Q: The target is a UspA domain-containing protein from Myxococcia.

Target sequence: MKKVNSILCAIDLSQHSAQVLEQCFRFVNQLGAERLVVLHTCHSEQISTSDGPISAPIEECFSDAKLKLEKLIQKQDPIQADISIRVIEGDPVDTILKTVETTETDLVILGTGGKTGINRFLLGSVAENVTRKSTTPVLIVRAQ

Starting minibinder: MPPLPEFSFEVKAAIAEDLLEIAREAPEPGEGRYRLQRAFNLVFSYDLDEVREDPELFEREVADFREAKDALRAAR

A: None of these binders has been made or tested, so every structure and binding effect is a prediction.

Q: Would a binder with arginine 24 to lysine, tyrosine 34 to leucine and phenylalanine 40 to lysine bind less well than the starting design?

A: Yes, far less well, with no reliable placement predicted. In the starting design's second helix, Tyr34 hydrogen-bonds to target Glu128 and lies against Thr131 and Arg132, while Phe40 rests on target Leu139. The binder's Arg24 has no steady contact. Losing either ring could hurt, but their effects cannot be separated here.

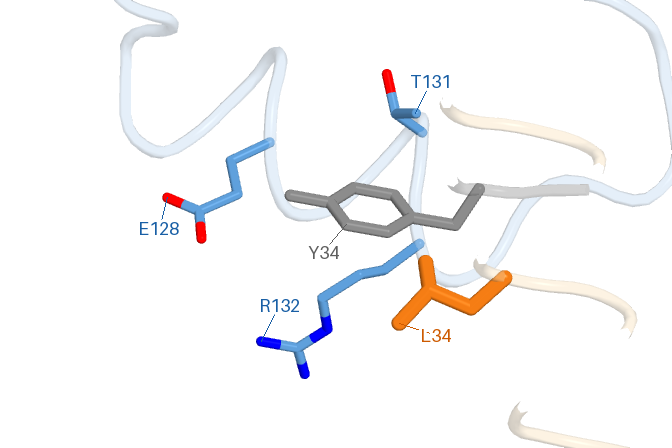
Tyrosine 34 to leucine near target Glu128, Thr131 and Arg132, with the old side chain gray, the new one orange and target residues blue. In every panel, a dashed line is a polar contact in that particular model; the text goes by what most predictions agree on, which may be fewer bonds.

Q: Does leucine 42 to glutamine undermine what the starting design does well?

A: No, it is predicted to keep pace. Leu42, in the second helix, has no steady contact, whereas Gln42 and its neighbor Asn41 both meet target Phe121. That brings no clear gain, so the original remains the working design.

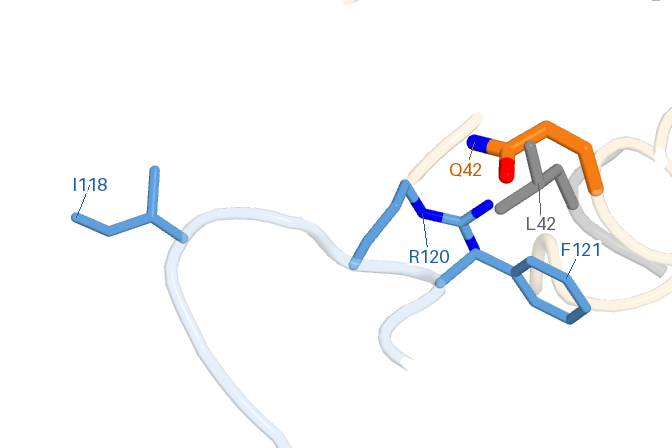
Leucine 42 to glutamine near target Ile118, Arg120 and Phe121.

Q: With arginine 33 to tyrosine, would binding suffer?

A: Yes, predicted binding suffers, and the pose becomes uncertain. Arg33, in the second helix, lies against target Thr135 and hydrogen-bonds to its backbone. A rigid ring probably cannot reproduce that reach.

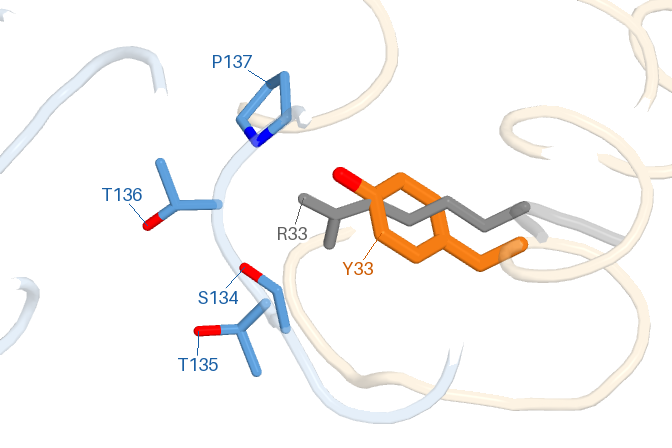
Arginine 33 to tyrosine near target Thr135 and Pro137.

Q: Does the alanine 16 to proline variant lose affinity?

A: Yes, a great deal of predicted affinity is lost, and no dependable pose emerges. Ala16 only grazes target Phe27, but it sits within the first helix. Proline lacks the backbone hydrogen a helix needs, so it probably distorts this binding surface.

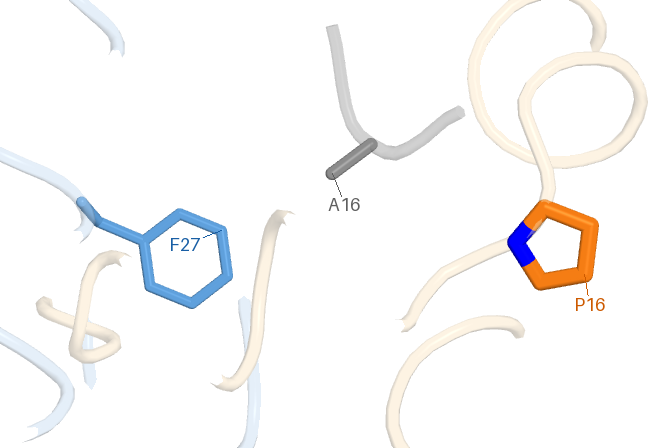
Alanine 16 to proline near target Phe27, overlaid on the earlier design's pose.

Q: What happens when the binder carries arginine 33 to leucine?

A: Binding probably deteriorates, and the model cannot settle on a placement. Leucine suits a helix, but its side chain cannot hydrogen-bond to the backbone of target Thr135.

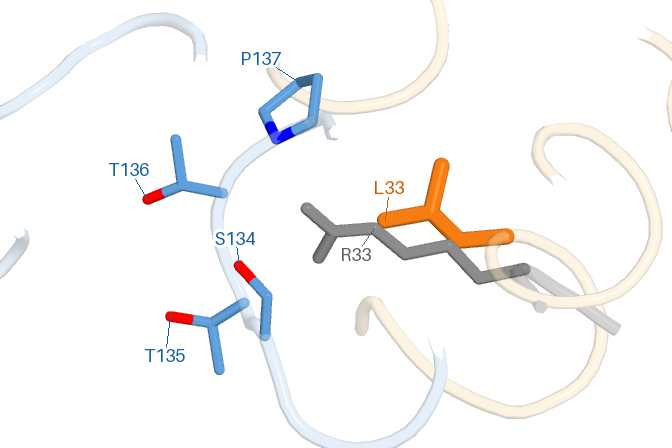
Arginine 33 to leucine near target Thr135 and Pro137.

Q: Would arginine 33 to glutamine bind less well than the working design?

A: Yes, it is expected to bind less well, again without a trustworthy pose. Glutamine can donate hydrogen bonds, but is shorter and uncharged. Together, these substitutions suggest that reaching target Thr135 calls for arginine's length, charge or both.

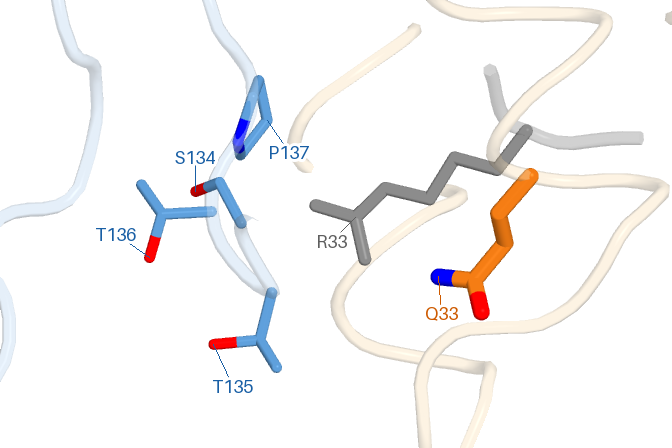
Arginine 33 to glutamine near target Thr135 and Pro137.

Q: Does tyrosine 34 to methionine undermine the working design?

A: Yes, severely, according to the predictions, which leave its position unresolved. This round isolates binder Tyr34. Methionine offers neither a hydroxyl for target Glu128 nor a flat ring for Thr131 and Arg132, which plausibly explains the drop.

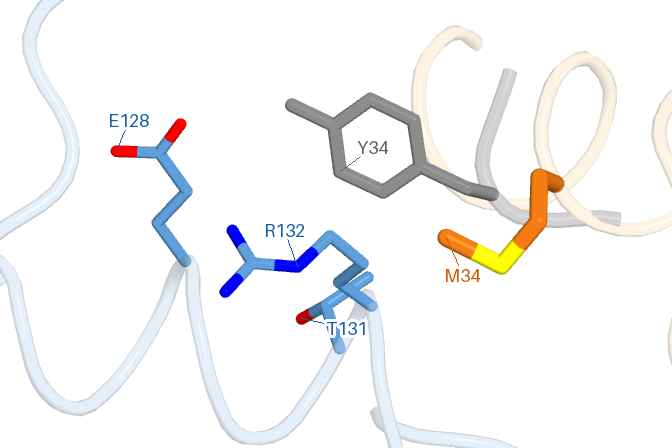
Tyrosine 34 to methionine near target Glu128, Thr131 and Arg132.

Q: With glutamate 31 to serine and tyrosine 34 to phenylalanine, would binding suffer?

A: Yes, computed binding suffers badly, with no convincing pose. Phenylalanine keeps the ring but lacks the hydroxyl for target Glu128, while serine cannot form binder Glu31's salt bridge to target Arg132. Either loss could be responsible.

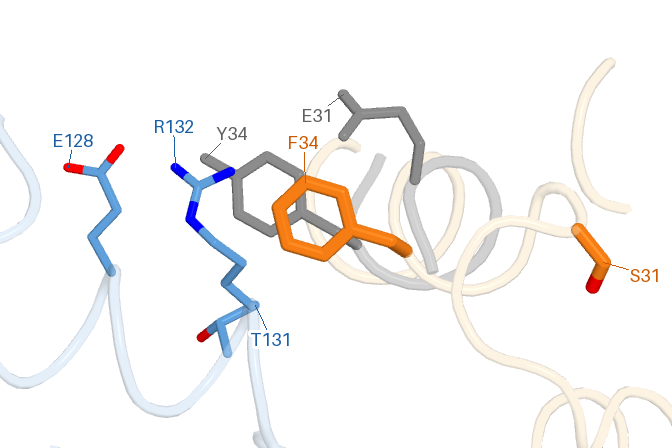
Glutamate 31 to serine and tyrosine 34 to phenylalanine near target Glu128, Thr131 and Arg132.

Q: Does combining glutamate 17 to arginine with aspartate 64 to arginine cost affinity?

A: No, it gains predicted affinity and becomes the working design. In the first helix, Arg17 keeps glutamate's contact with target Leu31 and adds a hydrogen bond to the backbone of Gln30. Binder Arg38, Asn41 and Leu42 also pick up target Leu123, Leu139 and Arg120, respectively. Position 64, in the fourth helix, has no steady contact either way, so Arg17 is the likelier contributor, though it is not isolated.

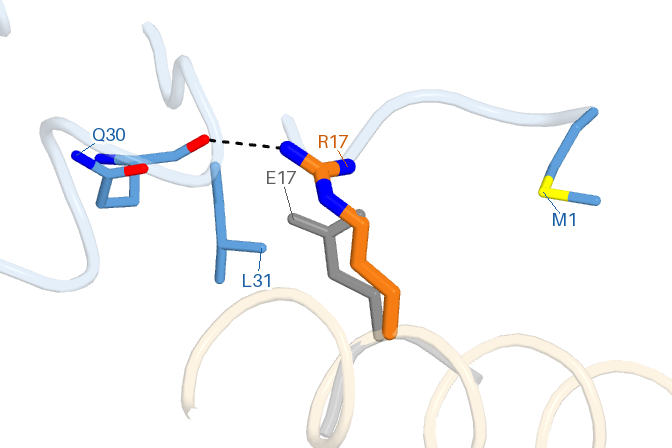
Glutamate 17 to arginine near target Met1, Gln30 and Leu31.

Q: What happens with serine 45 to alanine and tyrosine 46 to phenylalanine?

A: Binding probably deteriorates sharply, and the placement is unreliable. Ser45, ending the second helix, hydrogen-bonds to target Arg120 and Arg142, while Tyr46, in the following loop, leans on that same Arg120. Both substitutions remove a hydroxyl beside these arginines, and this round cannot tell which matters.

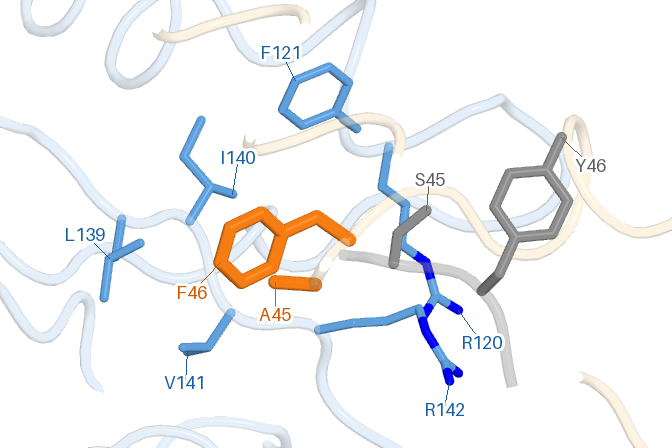
Serine 45 to alanine and tyrosine 46 to phenylalanine near target Arg120 and Arg142.

Q: Would leucine 20 to isoleucine, phenylalanine 44 to methionine and serine 45 to alanine together bind less well?

A: No, they are predicted to bind better, and all are carried forward. In the first helix, branched Ile20 meets target Val4 and Asp106, where leucine met Leu107 and Pro137. Flexible Met44 keeps phenylalanine's hydrophobic contacts with target Phe27 and Leu139. Ala45 gives up serine's hydrogen bonds but still touches target Arg120.

Elsewhere, binder Lys12 reaches target Phe27 and binder Arg24 bonds to target Lys3's backbone, while binder Glu31 loses its salt bridge and Arg38 loses contacts. No single substitution can claim the gain, but Ala45 is tolerable here, casting suspicion on Phe46 in the previous round.

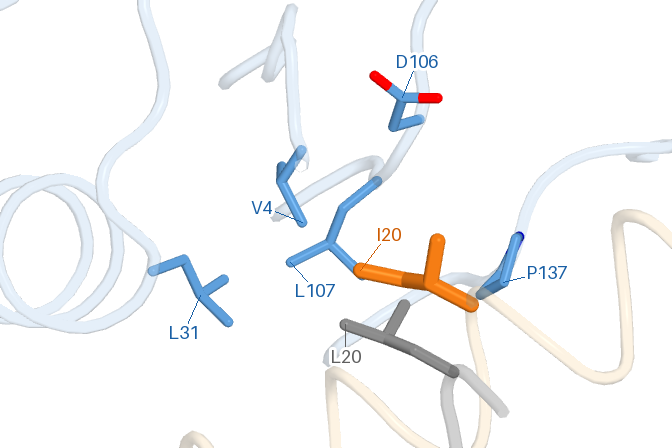
Leucine 20 to isoleucine near target Val4, Asp106, Leu107 and Pro137.

Q: Does glutamate 21 to arginine undermine the working design?

A: Yes, heavily, and no credible pose is predicted. Glu21, in the first helix, merely brushes target Met1, so contacts hardly explain this. One possibility is repulsion from the target's Lys2 and Lys3.

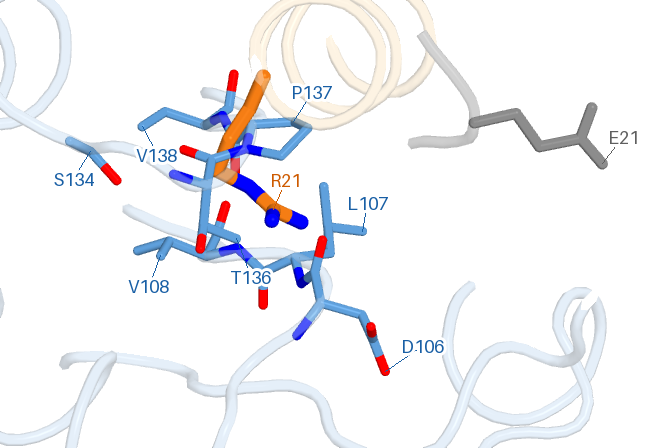
Glutamate 21 to arginine with target Asp106, Leu107 and Pro137, overlaid on the earlier design's pose.

Q: With alanine 13 to glutamate, tyrosine 34 to phenylalanine and arginine 35 to tyrosine, would binding suffer?

A: Yes, modelled binding suffers greatly, leaving the pose in doubt. Binder Ala13 fits against target Gln30, where glutamate may be too bulky. Binder Tyr34 rests on target Thr131 and Arg132, and its neighbor Arg35 has no steady contact. The cause is ambiguous, though every variant replacing Tyr34 has fared much worse.

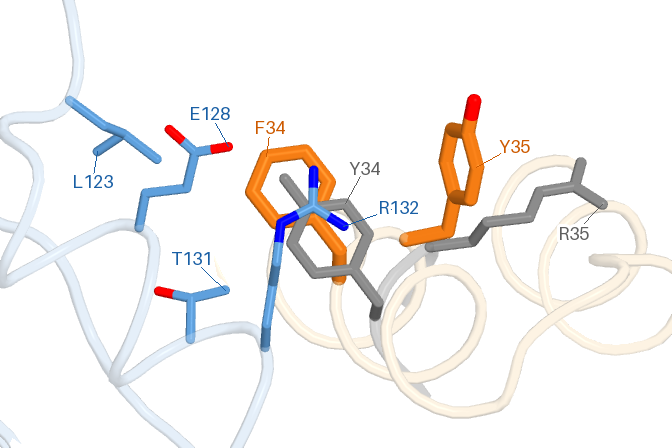
Tyrosine 34 to phenylalanine and arginine 35 to tyrosine near target Leu123, Glu128, Thr131 and Arg132.

Q: Does the glutamate 50 to arginine variant lose affinity?

A: Yes, predicted affinity falls. Glu50, in the third helix, forms a salt bridge with target Arg120, whereas Arg50 only skims target Phe121. Replacing an attraction with like charges is the likely cost.

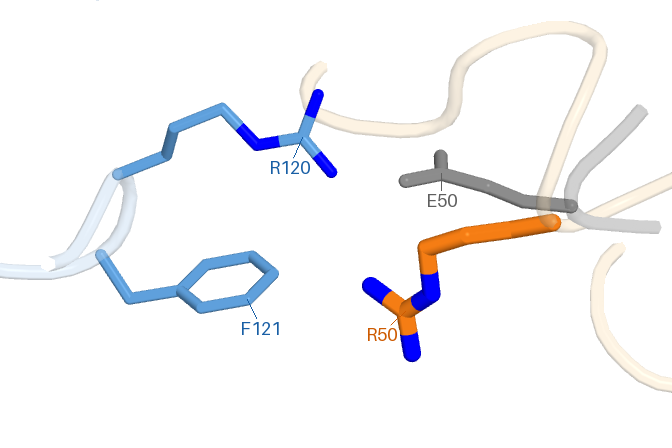
Glutamate 50 to arginine near target Arg120 and Phe121.

Q: What happens when the binder carries leucine 48 to glutamate?

A: Binding probably improves, and the working design adopts it. Leu48, also in the third helix, has no steady contact, but Glu48 forms a salt bridge with target Arg26. Opposite charge seems to put an idle position to use.

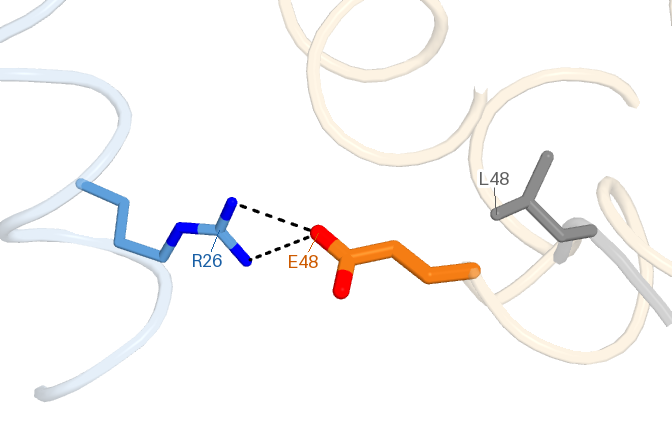
Leucine 48 to glutamate near target Arg26.

Q: Would phenylalanine 9 to tyrosine with proline 27 to isoleucine bind less well?

A: Yes, less well by prediction. Phe9, in the first helix, lies against target Arg26, Phe27 and Gln30, and the more polar tyrosine loses the Phe27 contact. In the binder's loop, Ile27 loses proline's faint touch on target Thr135 and may loosen the turn. Either could contribute.

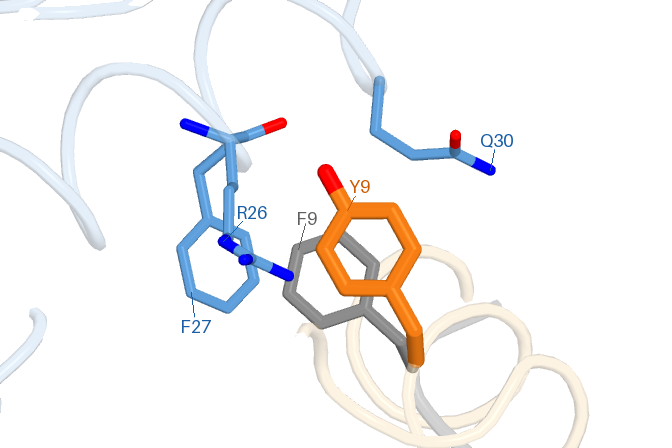
Phenylalanine 9 to tyrosine near target Arg26, Phe27 and Gln30.

Q: Does leucine 42 to alanine undermine the working design?

A: No, it is predicted to build on it, and is kept. Leu42 by now touches target Phe121, and alanine does too. Binder Glu10 gains contact with target Gln30, and binder Tyr34 regains its hydrogen bond to target Glu128. With glutamine neutral earlier, leucine looks dispensable, and a smaller side chain may let the helix settle better.

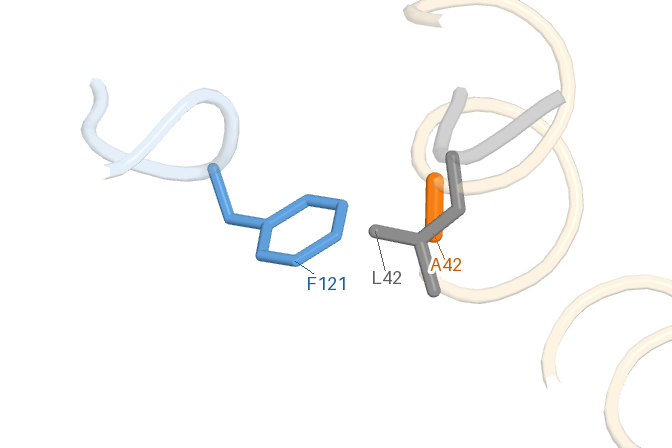
Leucine 42 to alanine near target Phe121.

Q: Which design is best overall?

A: That one, which is predicted to bind far better than the start, with a confident interface. It carries Arg17, Ile20, Ala42, Met44, Ala45, Glu48 and Arg64.

Final sequence: MPPLPEFSFEVKAAIARDLIEIAREAPEPGEGRYRLQRAFNAVMAYDEDEVREDPELFEREVARFREAKDALRAAR

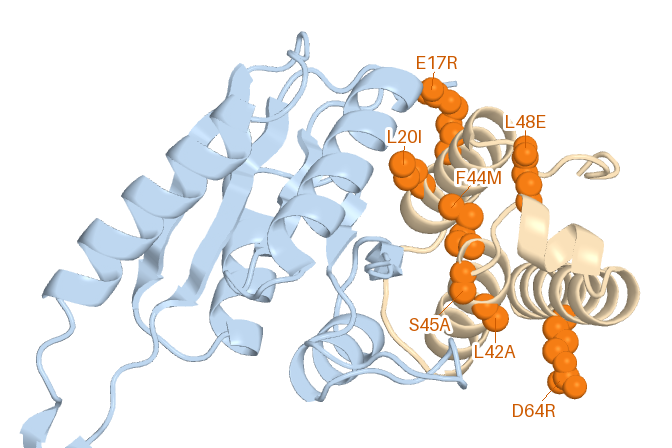
The final complex, with the target pale blue, the binder pale orange and side chains that differ from the start as orange spheres.

Q: What does this target want from a binder?

A: The predictions most clearly favor binder Arg33 for the backbone of target Thr135, and binder Tyr34 for target Glu128, Thr131 and Arg132. Binder Gln37 and Asn41 hydrogen-bond along the target strand at Val138 and Ile140, though neither is varied. Hydrophobic binder residues at 9, 20, 40 and 44 cover target Phe27, Leu107 and Leu139.

Around that core, the predictions favor arginine at binder position 17, alanine at 42, and glutamate at 48 and 50, near the target's arginines. The Glu48 salt bridge is absent from the final model, so that explanation stays tentative. They disfavor proline at 16, arginine at 21 or 50, and every tried replacement of Arg33 or Tyr34.